# Mutating a minibinder against a TonB C-terminal domain-containing protein

The target is a TonB C-terminal domain-containing protein from Saprospirales, and the sequence used here may be just one domain of it.

Target sequence: MYGIRLIFSTSILFLALNSLQAQSFTSNPLAQDDLPKVFVLGDHEAQYEELLISYEQSLLQVCDLDMDKAFNVWMSMVEELEAYATTIDYDINGIRAWFHVFFDSDGSVDHIAFHLKPQSRNVDLDEFTAFLSSFINLYKVPMTTTNRYFNYTSVAFPSHYQQMKGEGN

The starting design is a helical minibinder of 82 residues: MNKMEIYLDQVLDPDEDEDPEELRIQLKGAFEWVALLIARYKRTVKEAEDEEAEEEAEEELEILEKALEKLEKLKEKVEEAE

The predicted pose of the binder on its target:
């Protein structure tokens, strides 16, 4: 079962790597040793610490401490990530991960640092990294803010966000 | 389950099998999140115009203060494992 998938995966990875390298050199706003857009927590400690300093506001803060707004913004992103996984036929059911996401003021995603929970240690890190990378190239939060911001939470897939929308009212 | 509890389940999701360093990073985030909301709900209680609004804010504050206690205990466990 490897022939078609291996050829497809190899071609996509090669094109994505070339695109990411060009983007890093031309837009280098963080100028920090070619930090990938998506990386495993712990792999880039110095650059991660610089992101913590550079992104001073949380999603909750840019939403004026409105928990409903912040929750809906985040869970809408998670729901779109799940829909994207379905679109590309990538099975993320049962994956649990912790995410630290860094957003630009226009809603684009600058970086994701992630950690797979112990129950998900069998997940291929390179595939999951590529999955997240391709998603954030396509995704933009439909909200503009004055400042860039971050959010960190754990997510279990499926998130059941539709079920959560009616709770707490 | 109210939205505060849903949020807390996502922010306070420790796993005993996680590396202490990964737990420490999650704890820093959870402490910041809880501290921001405690300050917000303390202000809401102080400025409440009627008893219903005050009681609702106090319920949220109680949940947050219990979450802070859990965070402090988990922090101690992580520091002892070092």
């Amino acid at each position: 079962m490897y022939g078609i998938r291996l050829i497809f995966s190899t071609s996509i990875l090669f094109l994505a790597l070339n695109s990411l390298q060009a983007q890093s050199f031309t837009s280098n706003p963080l100028a920090q040793d070619d930090l990938p857009k998506v990386f495993v927590l712990g792999d880039h400690e110095a650059q991660y610490e610089e992101l913590l300093i550079s992104y001073e506001q949380s999603l909750l803060q840019v939403c004026d401490l409105d928990m409903d707004k912040a929750f809906n913004v985040w869970m809408s992103m998670v729901e779109e990530l799940e829909a994207y996984a379905t679109t590309i036929d990538y099975d993320i059911n049962g994956i649990r991960a912790w995410f630290h996401v860094f957003f630009d003021s226009d809603g684009s995603v600058d970086h994701i640092a992630f950690h797979l929970k112990p129950q998900s240690r069998n997940v291929d890190l390179d595939e999951f990294t590529a999955f997240l990378s391709s998603f954030i190239n396509l995704y933009k939060v439909p909200m503009t803010t004055t400042n860039r911001y971050f959010n960190y939470t754990s997510v279990a897939f499926p998130s059941h966000y539709q079920q959560m929308k009616g709770e707490g009212n | 389950m109210n939205k505060m509890e849903i949020y807390l389940d996502q922010v306070l999701d420790p796993d005993e099998d996680e590396d202490p360093e990964e737990l420490r990073i999650q704890l820093k985030g959870a402490f910041e999140w809880v501290a921001l909301l405690i300050a917000r709900y303390k202000r809401t209680v102080k400025e409440a115009e009627d008893e219903e609004a005050e009681e609702e804010a106090e319920e949220e504050l109680e949940i947050l203060e219990k979450a802070l206690e859990k965070l402090e205990k988990l922090k101690e466990k992580v520091e002892e494992a070092e």

The site on the target combines a hydrophobic patch (L60, L65, M67, F71), a set of strands (W98, H115, Y152 to S154) and a loop (K117 to Q119). The binder lays its first two helices against the patch and strands, while the acidic loop between them reaches toward the target's loop.

All structures and changes in binding here are computed, not measured. A script picks the mutations, and each mutant is compared with its parent, the best design up to that point.

## M4K

Binder M4, early in helix 1, rests against target M67. The binder bearing M4K is predicted to stick far worse than the parent and is dropped. It has no reliable modelled placement, but a charged amine is plausibly a poor substitute in a nonpolar contact between methionines.

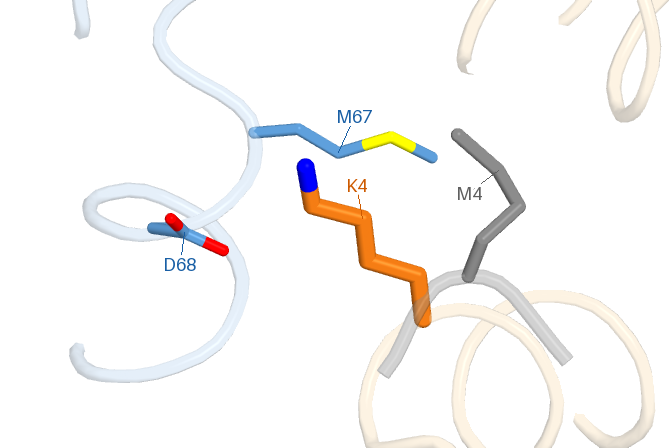
M4K near target M67 and D68, with the old side chain in gray, the new one in orange and target residues in blue. Here and below, any dashes link polar atoms that lie close in one sampled model; the text follows the consensus of the predictions, so the two can differ.

## N2L

Binder N2 sits just before helix 1 and makes no lasting contact with the target. N2L strongly disfavors predicted binding, so the parent stays. The mutant's position is uncertain, and contacts don't explain the loss. One possibility is that asparagine caps the start of the helix with a side-chain hydrogen bond, which leucine cannot do.

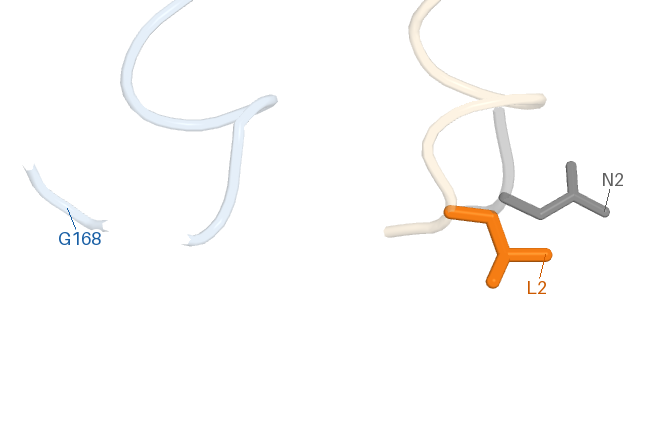
N2L, shown with target G168.

## Y7L and D13Y

Binder Y7, in helix 1, lies against target M67 and F71. In the binder's loop, D13 forms a salt bridge with target R96 and a backbone hydrogen bond with K117, and it both touches and hydrogen-bonds to S154.

The double mutant is predicted to associate far less readily than the parent and is discarded. No convincing complex emerges. Losing either the aromatic ring or the carboxylate could hurt, and this pair cannot separate the two.

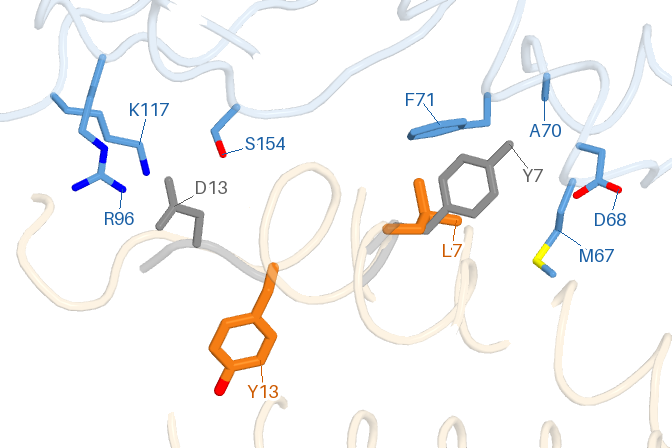
Y7L and D13Y overlaid on the parent's pose, with target M67, F71, R96, K117 and S154.

## D13E and E18F

Both mutations fall in the binder's loop. D13 engages target R96, K117 and S154. E18 lies against target H115, K117 and P118, with a hydrogen bond to the histidine and a salt bridge to the lysine.

If I had to sum up the prediction, it'd be much worse, and neither mutation is kept. The model cannot place the mutant with confidence. Glutamate may overreach the aspartate's partners, while phenylalanine gives up the polar interactions of E18.

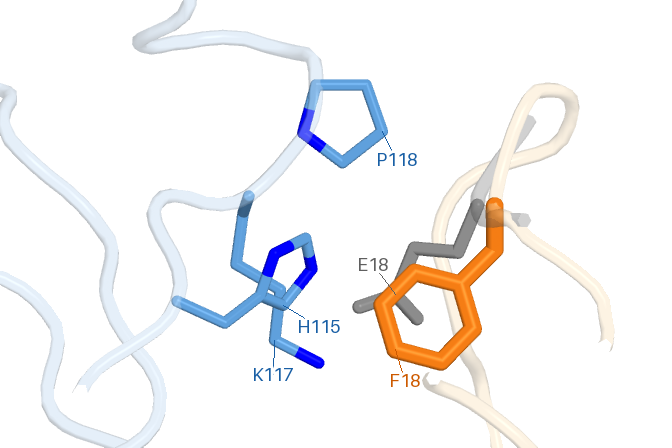
E18F superimposed on the parent's pose, beside target H115, K117 and P118.

## V11S

Binder V11, in helix 1, only grazes target T153. Due to V11S, the modelled interaction is badly undermined, and valine stays. There is no dependable bound structure, and so faint a contact hardly accounts for that. Valine may instead support the binder's own packing near the loop.

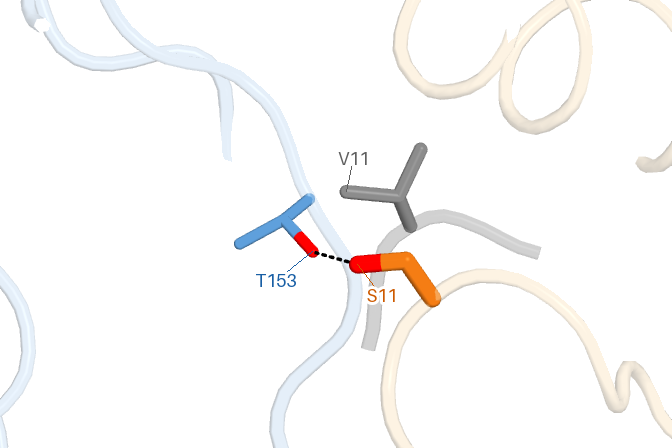
V11S next to target T153.

## D13W

Here binder D13, the loop's link to target R96, K117 and S154, changes alone. D13W is expected to impair binding severely and is rejected. The new contacts cannot be read reliably, but a bulky, neutral indole probably cannot stand in for a small carboxylate among basic and polar partners.

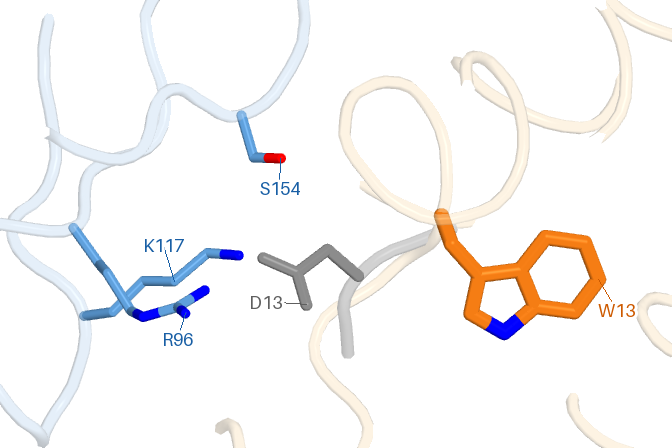
D13W among target R96, K117 and S154.

## L37P

Binder L37, in helix 2, nestles against target L60 and M67. With L37P, the binder is predicted to stick far worse than the parent, which stands. No clear binding mode appears. Proline likely does double damage, shrinking the hydrophobic contact and breaking the helix's backbone hydrogen bonding.

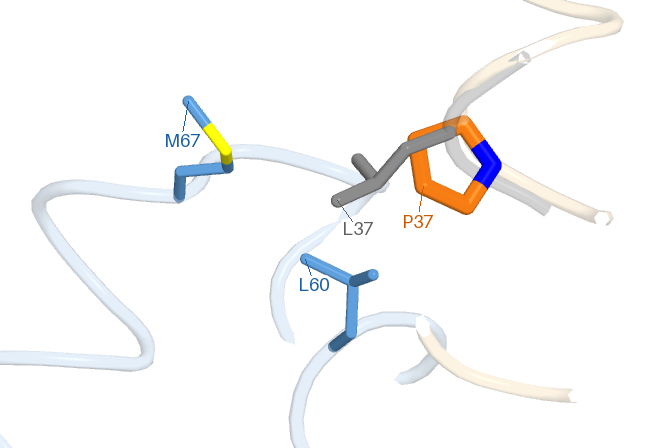
L37P laid onto the parent's pose, with target L60 and M67.

## K3P

Binder K3 begins helix 1 and forms a salt bridge with target D68. K3P heavily disfavors binding in the calculation and is set aside. The complex is unresolved. Proline is often tolerated at the start of a helix, so I suspect the missing lysine matters more than backbone strain.

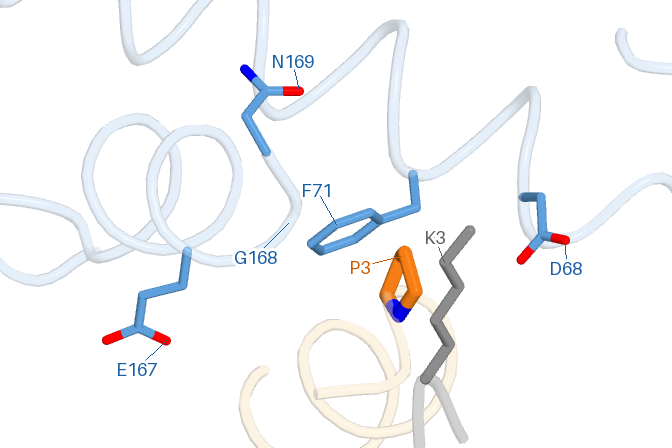
K3P with target D68, F71 and E167 to N169.

## D13T and A30S

This pair replaces binder D13, the loop's partner for target R96, K117 and S154, and binder A30, which brushes target Y152 from helix 2. The mutant is computed to associate much less readily, leaving the parent in place. Its docking is uncertain. Loss of the charge would fit the D13W result, although A30S may contribute too.

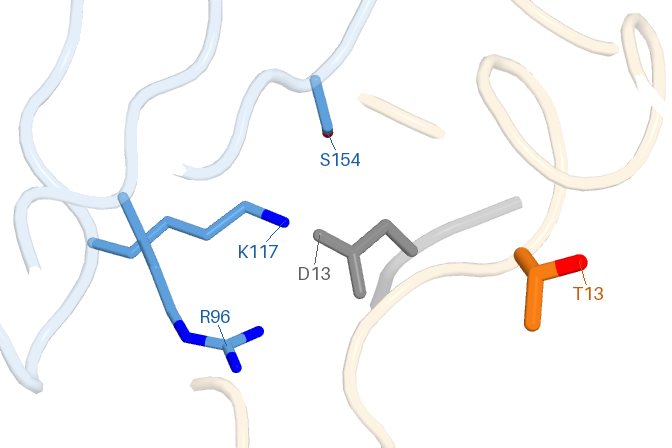
D13T beside target R96, K117 and S154.

## K3Y

Binder K3, paired with target D68, now becomes aromatic. My short verdict on the prediction for K3Y is far worse, so lysine remains. No trustworthy arrangement is found. Since tyrosine and proline both fare badly, the long, positively charged side chain is probably what counts.

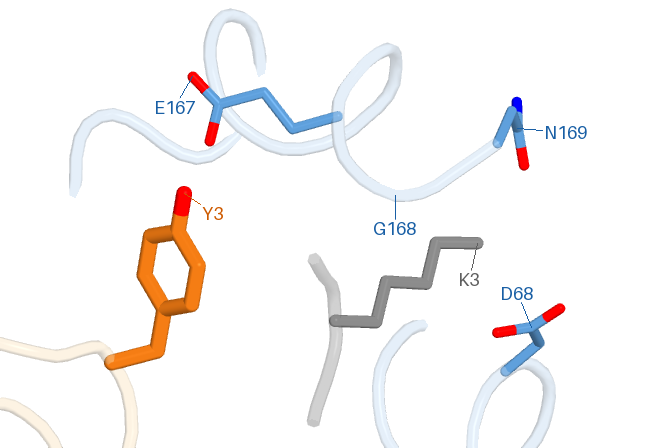
K3Y overlaid on the parent's pose, near target D68 and E167 to N169.

## R40I

Binder R40, in helix 2, leans on target L65 and hydrogen-bonds to its backbone. With R40I, the predicted interaction is weakened, and the parent is retained. The mutant's placement is unclear. Isoleucine is hydrophobic, but its short, branched side chain cannot donate that hydrogen bond, which may explain the loss.

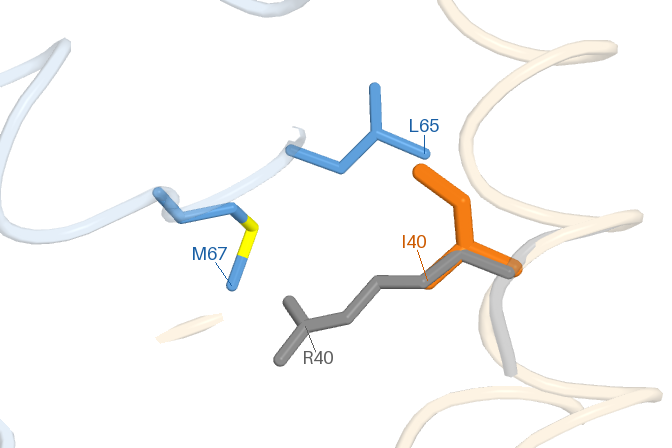
R40I superimposed on the parent's pose, with target L65 and M67.

## R40K

The same arginine, with its packing and hydrogen bond to target L65, changes to lysine. R40K is predicted to improve binding, and this mutant becomes the parent. K40 keeps both interactions. Together with R40I, that suggests the position needs a long, flexible hydrogen-bond donor, though the contacts don't show why lysine beats arginine.

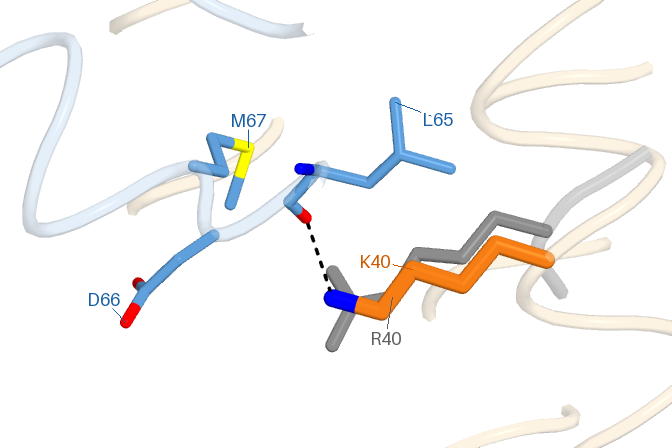
R40K alongside target L65, D66 and M67.

## D13E and D15P

In the binder's loop, D13 holds target R96, K117 and S154, while binder D15 touches target P118 and hydrogen-bonds to Q119. The binder bearing both mutations is expected to stick far worse than the parent and goes no further.

It has no well-defined bound position. Both mutants containing D13E lose heavily, hinting that charge alone is not enough at position 13. However, D13E is never tested alone, and proline could itself distort the loop.

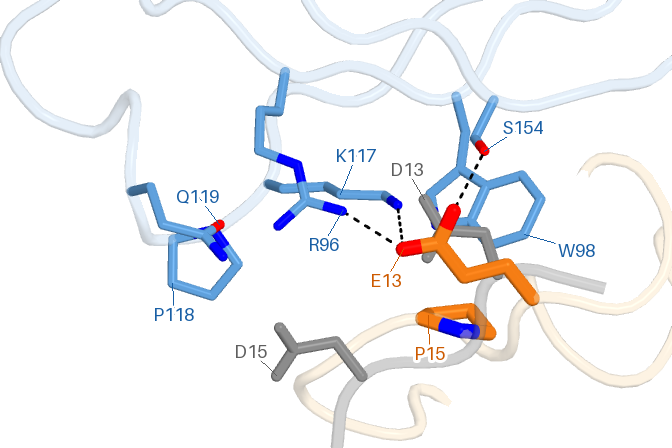
D13E and D15P with target R96, W98, K117 to Q119 and S154.

## I25R

Binder I25, in helix 2, sits against target L41 and W98. I25R disfavors modelled binding, so the parent keeps isoleucine.

R25 makes a salt bridge with target E45 and touches Y152, but it leaves both old partners. Elsewhere, binder Q10 loses its backbone-to-backbone hydrogen bond with target S154, binder D13 stops packing against that serine, and binder D17 comes off target P118. The new salt bridge seems not to repay this wider loosening.

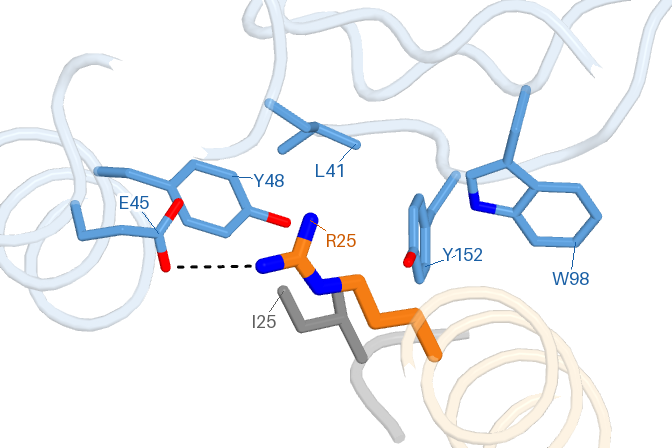
I25R among target L41, E45, Y48, W98 and Y152.

## N2T

Binder N2, ahead of helix 1, has no stable partner on the target. The N2T mutant is predicted to associate more readily than the parent, and the mutation is carried forward with R40K.

T2 has no stable partner either, so contacts offer no explanation. Threonine, like asparagine and unlike leucine, is a good helix cap, and it may suit this particular helix better.

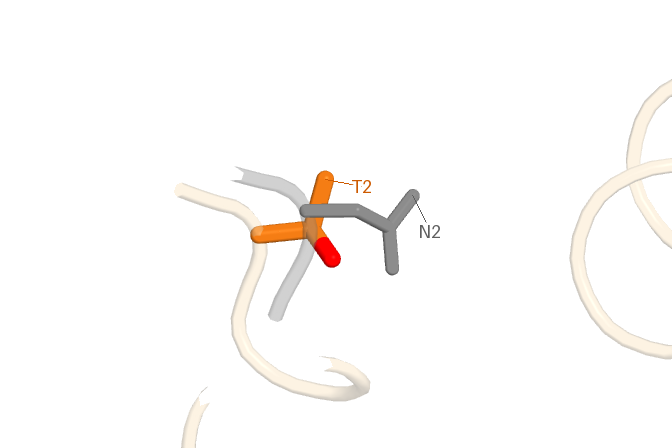
N2T, with no target residue close enough to draw.

## Q10M

Binder Q10, in helix 1, makes backbone hydrogen bonds with target S154. In a word, the prediction for Q10M is better, and it joins the parent.

M10 preserves those bonds and adds packing against target M75 and T153, while binder K3 picks up target N169. The likely benefit is that a flexible, nonpolar side chain reaches more hydrophobic surface without disturbing the backbone pairing.

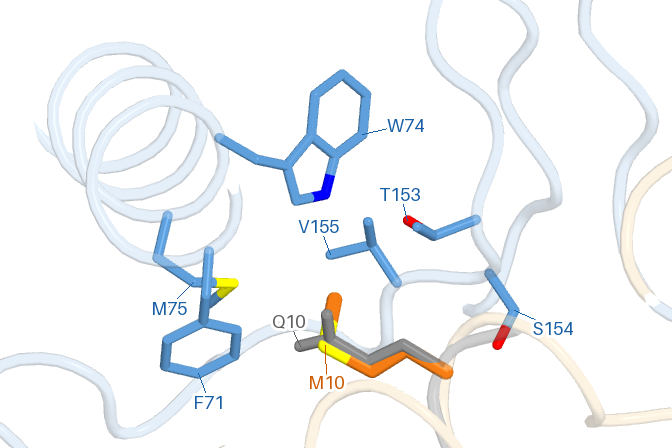
Q10M with target F71, W74, M75 and T153 to V155.

## E22H and I25R

Both positions are in the binder's helix 2. E22 touches and hydrogen-bonds to target H115, and I25 contacts target L41 and W98. Due to this pair, the computed interaction is reinforced, and both mutations are kept.

H22 maintains the H115 contacts and adds target L41. R25 again reaches target E45 and Y152, but this time it also holds on to L41. Binder M10 gains target W74, and binder D13 gains packing against target W98 and a salt bridge with K117. In exchange, binder E18 lets go of K117, and binder K3 leaves target N169.

Why does I25R fare differently here? Histidine may help cover L41, or removing E22 may free the arginine from a competing charge on its own helix. But E22H is never tested alone, and the parent now also carries N2T and Q10M, so neither mutation can claim the credit.

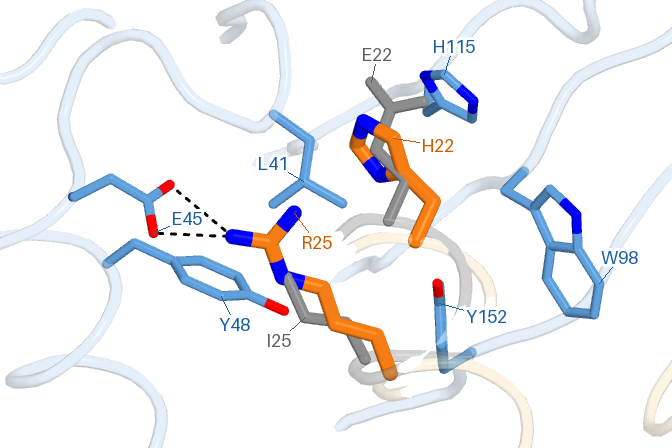
E22H and I25R among target L41, E45, Y48, W98, H115 and Y152.

## The design with N2T, Q10M, E22H, I25R and R40K

This last mutant is the best overall. It is predicted to bind far better than the starting design, and its interface is modelled with confidence.

Final sequence: MTKMEIYLDMVLDPDEDEDPEHLRRQLKGAFEWVALLIAKYKRTVKEAEDEEAEEEAEEELEILEKALEKLEKLKEKVEEAE

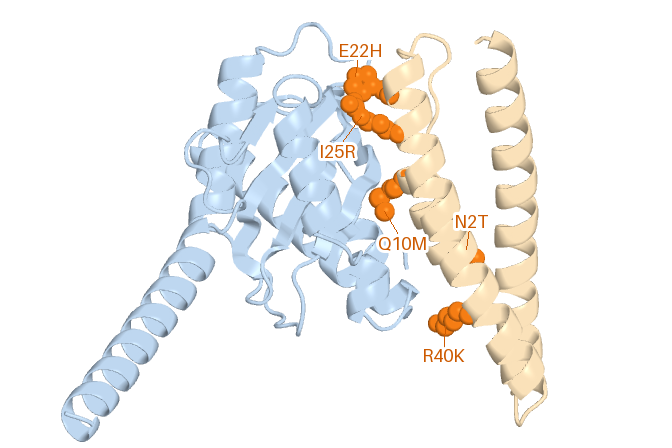
The whole final complex, with the target in pale blue, the binder in pale orange and side chains that differ from the start as orange spheres.

## What this target wants from a binder

The predictions favor nonpolar coverage of the target's hydrophobic patch. Binder M4, I6 and Y7 cover target M67 and F71 between them, and binder W33, L36 and L37 gather around target L60. Methionine at binder position 10 extends the coverage to target W74 and M75 while pairing its backbone with S154.

Around that core, the favored chemistry is more polar. Binder position 13 does best as aspartate, which ends up bonded to target K117 and S154, with binder D15 and E18 also engaging the stretch from target H115 to Q119. Lysine suits binder position 40, where it reaches the backbone of target L65. It also suits position 3, although its final partners are target M67, F71 and N72 rather than D68. Binder H22 and R25 are favored as a pair, spanning target L41, E45, H115 and Y152.

The predictions argue against a positive charge at binder position 4, proline at 3 or 37, tyrosine at 3, a bulky aromatic at 13, and a side chain at 40 that cannot donate a hydrogen bond. They also reward care with residues that hardly meet the target, favoring valine over serine at 11 and a small polar residue, preferably threonine, at 2.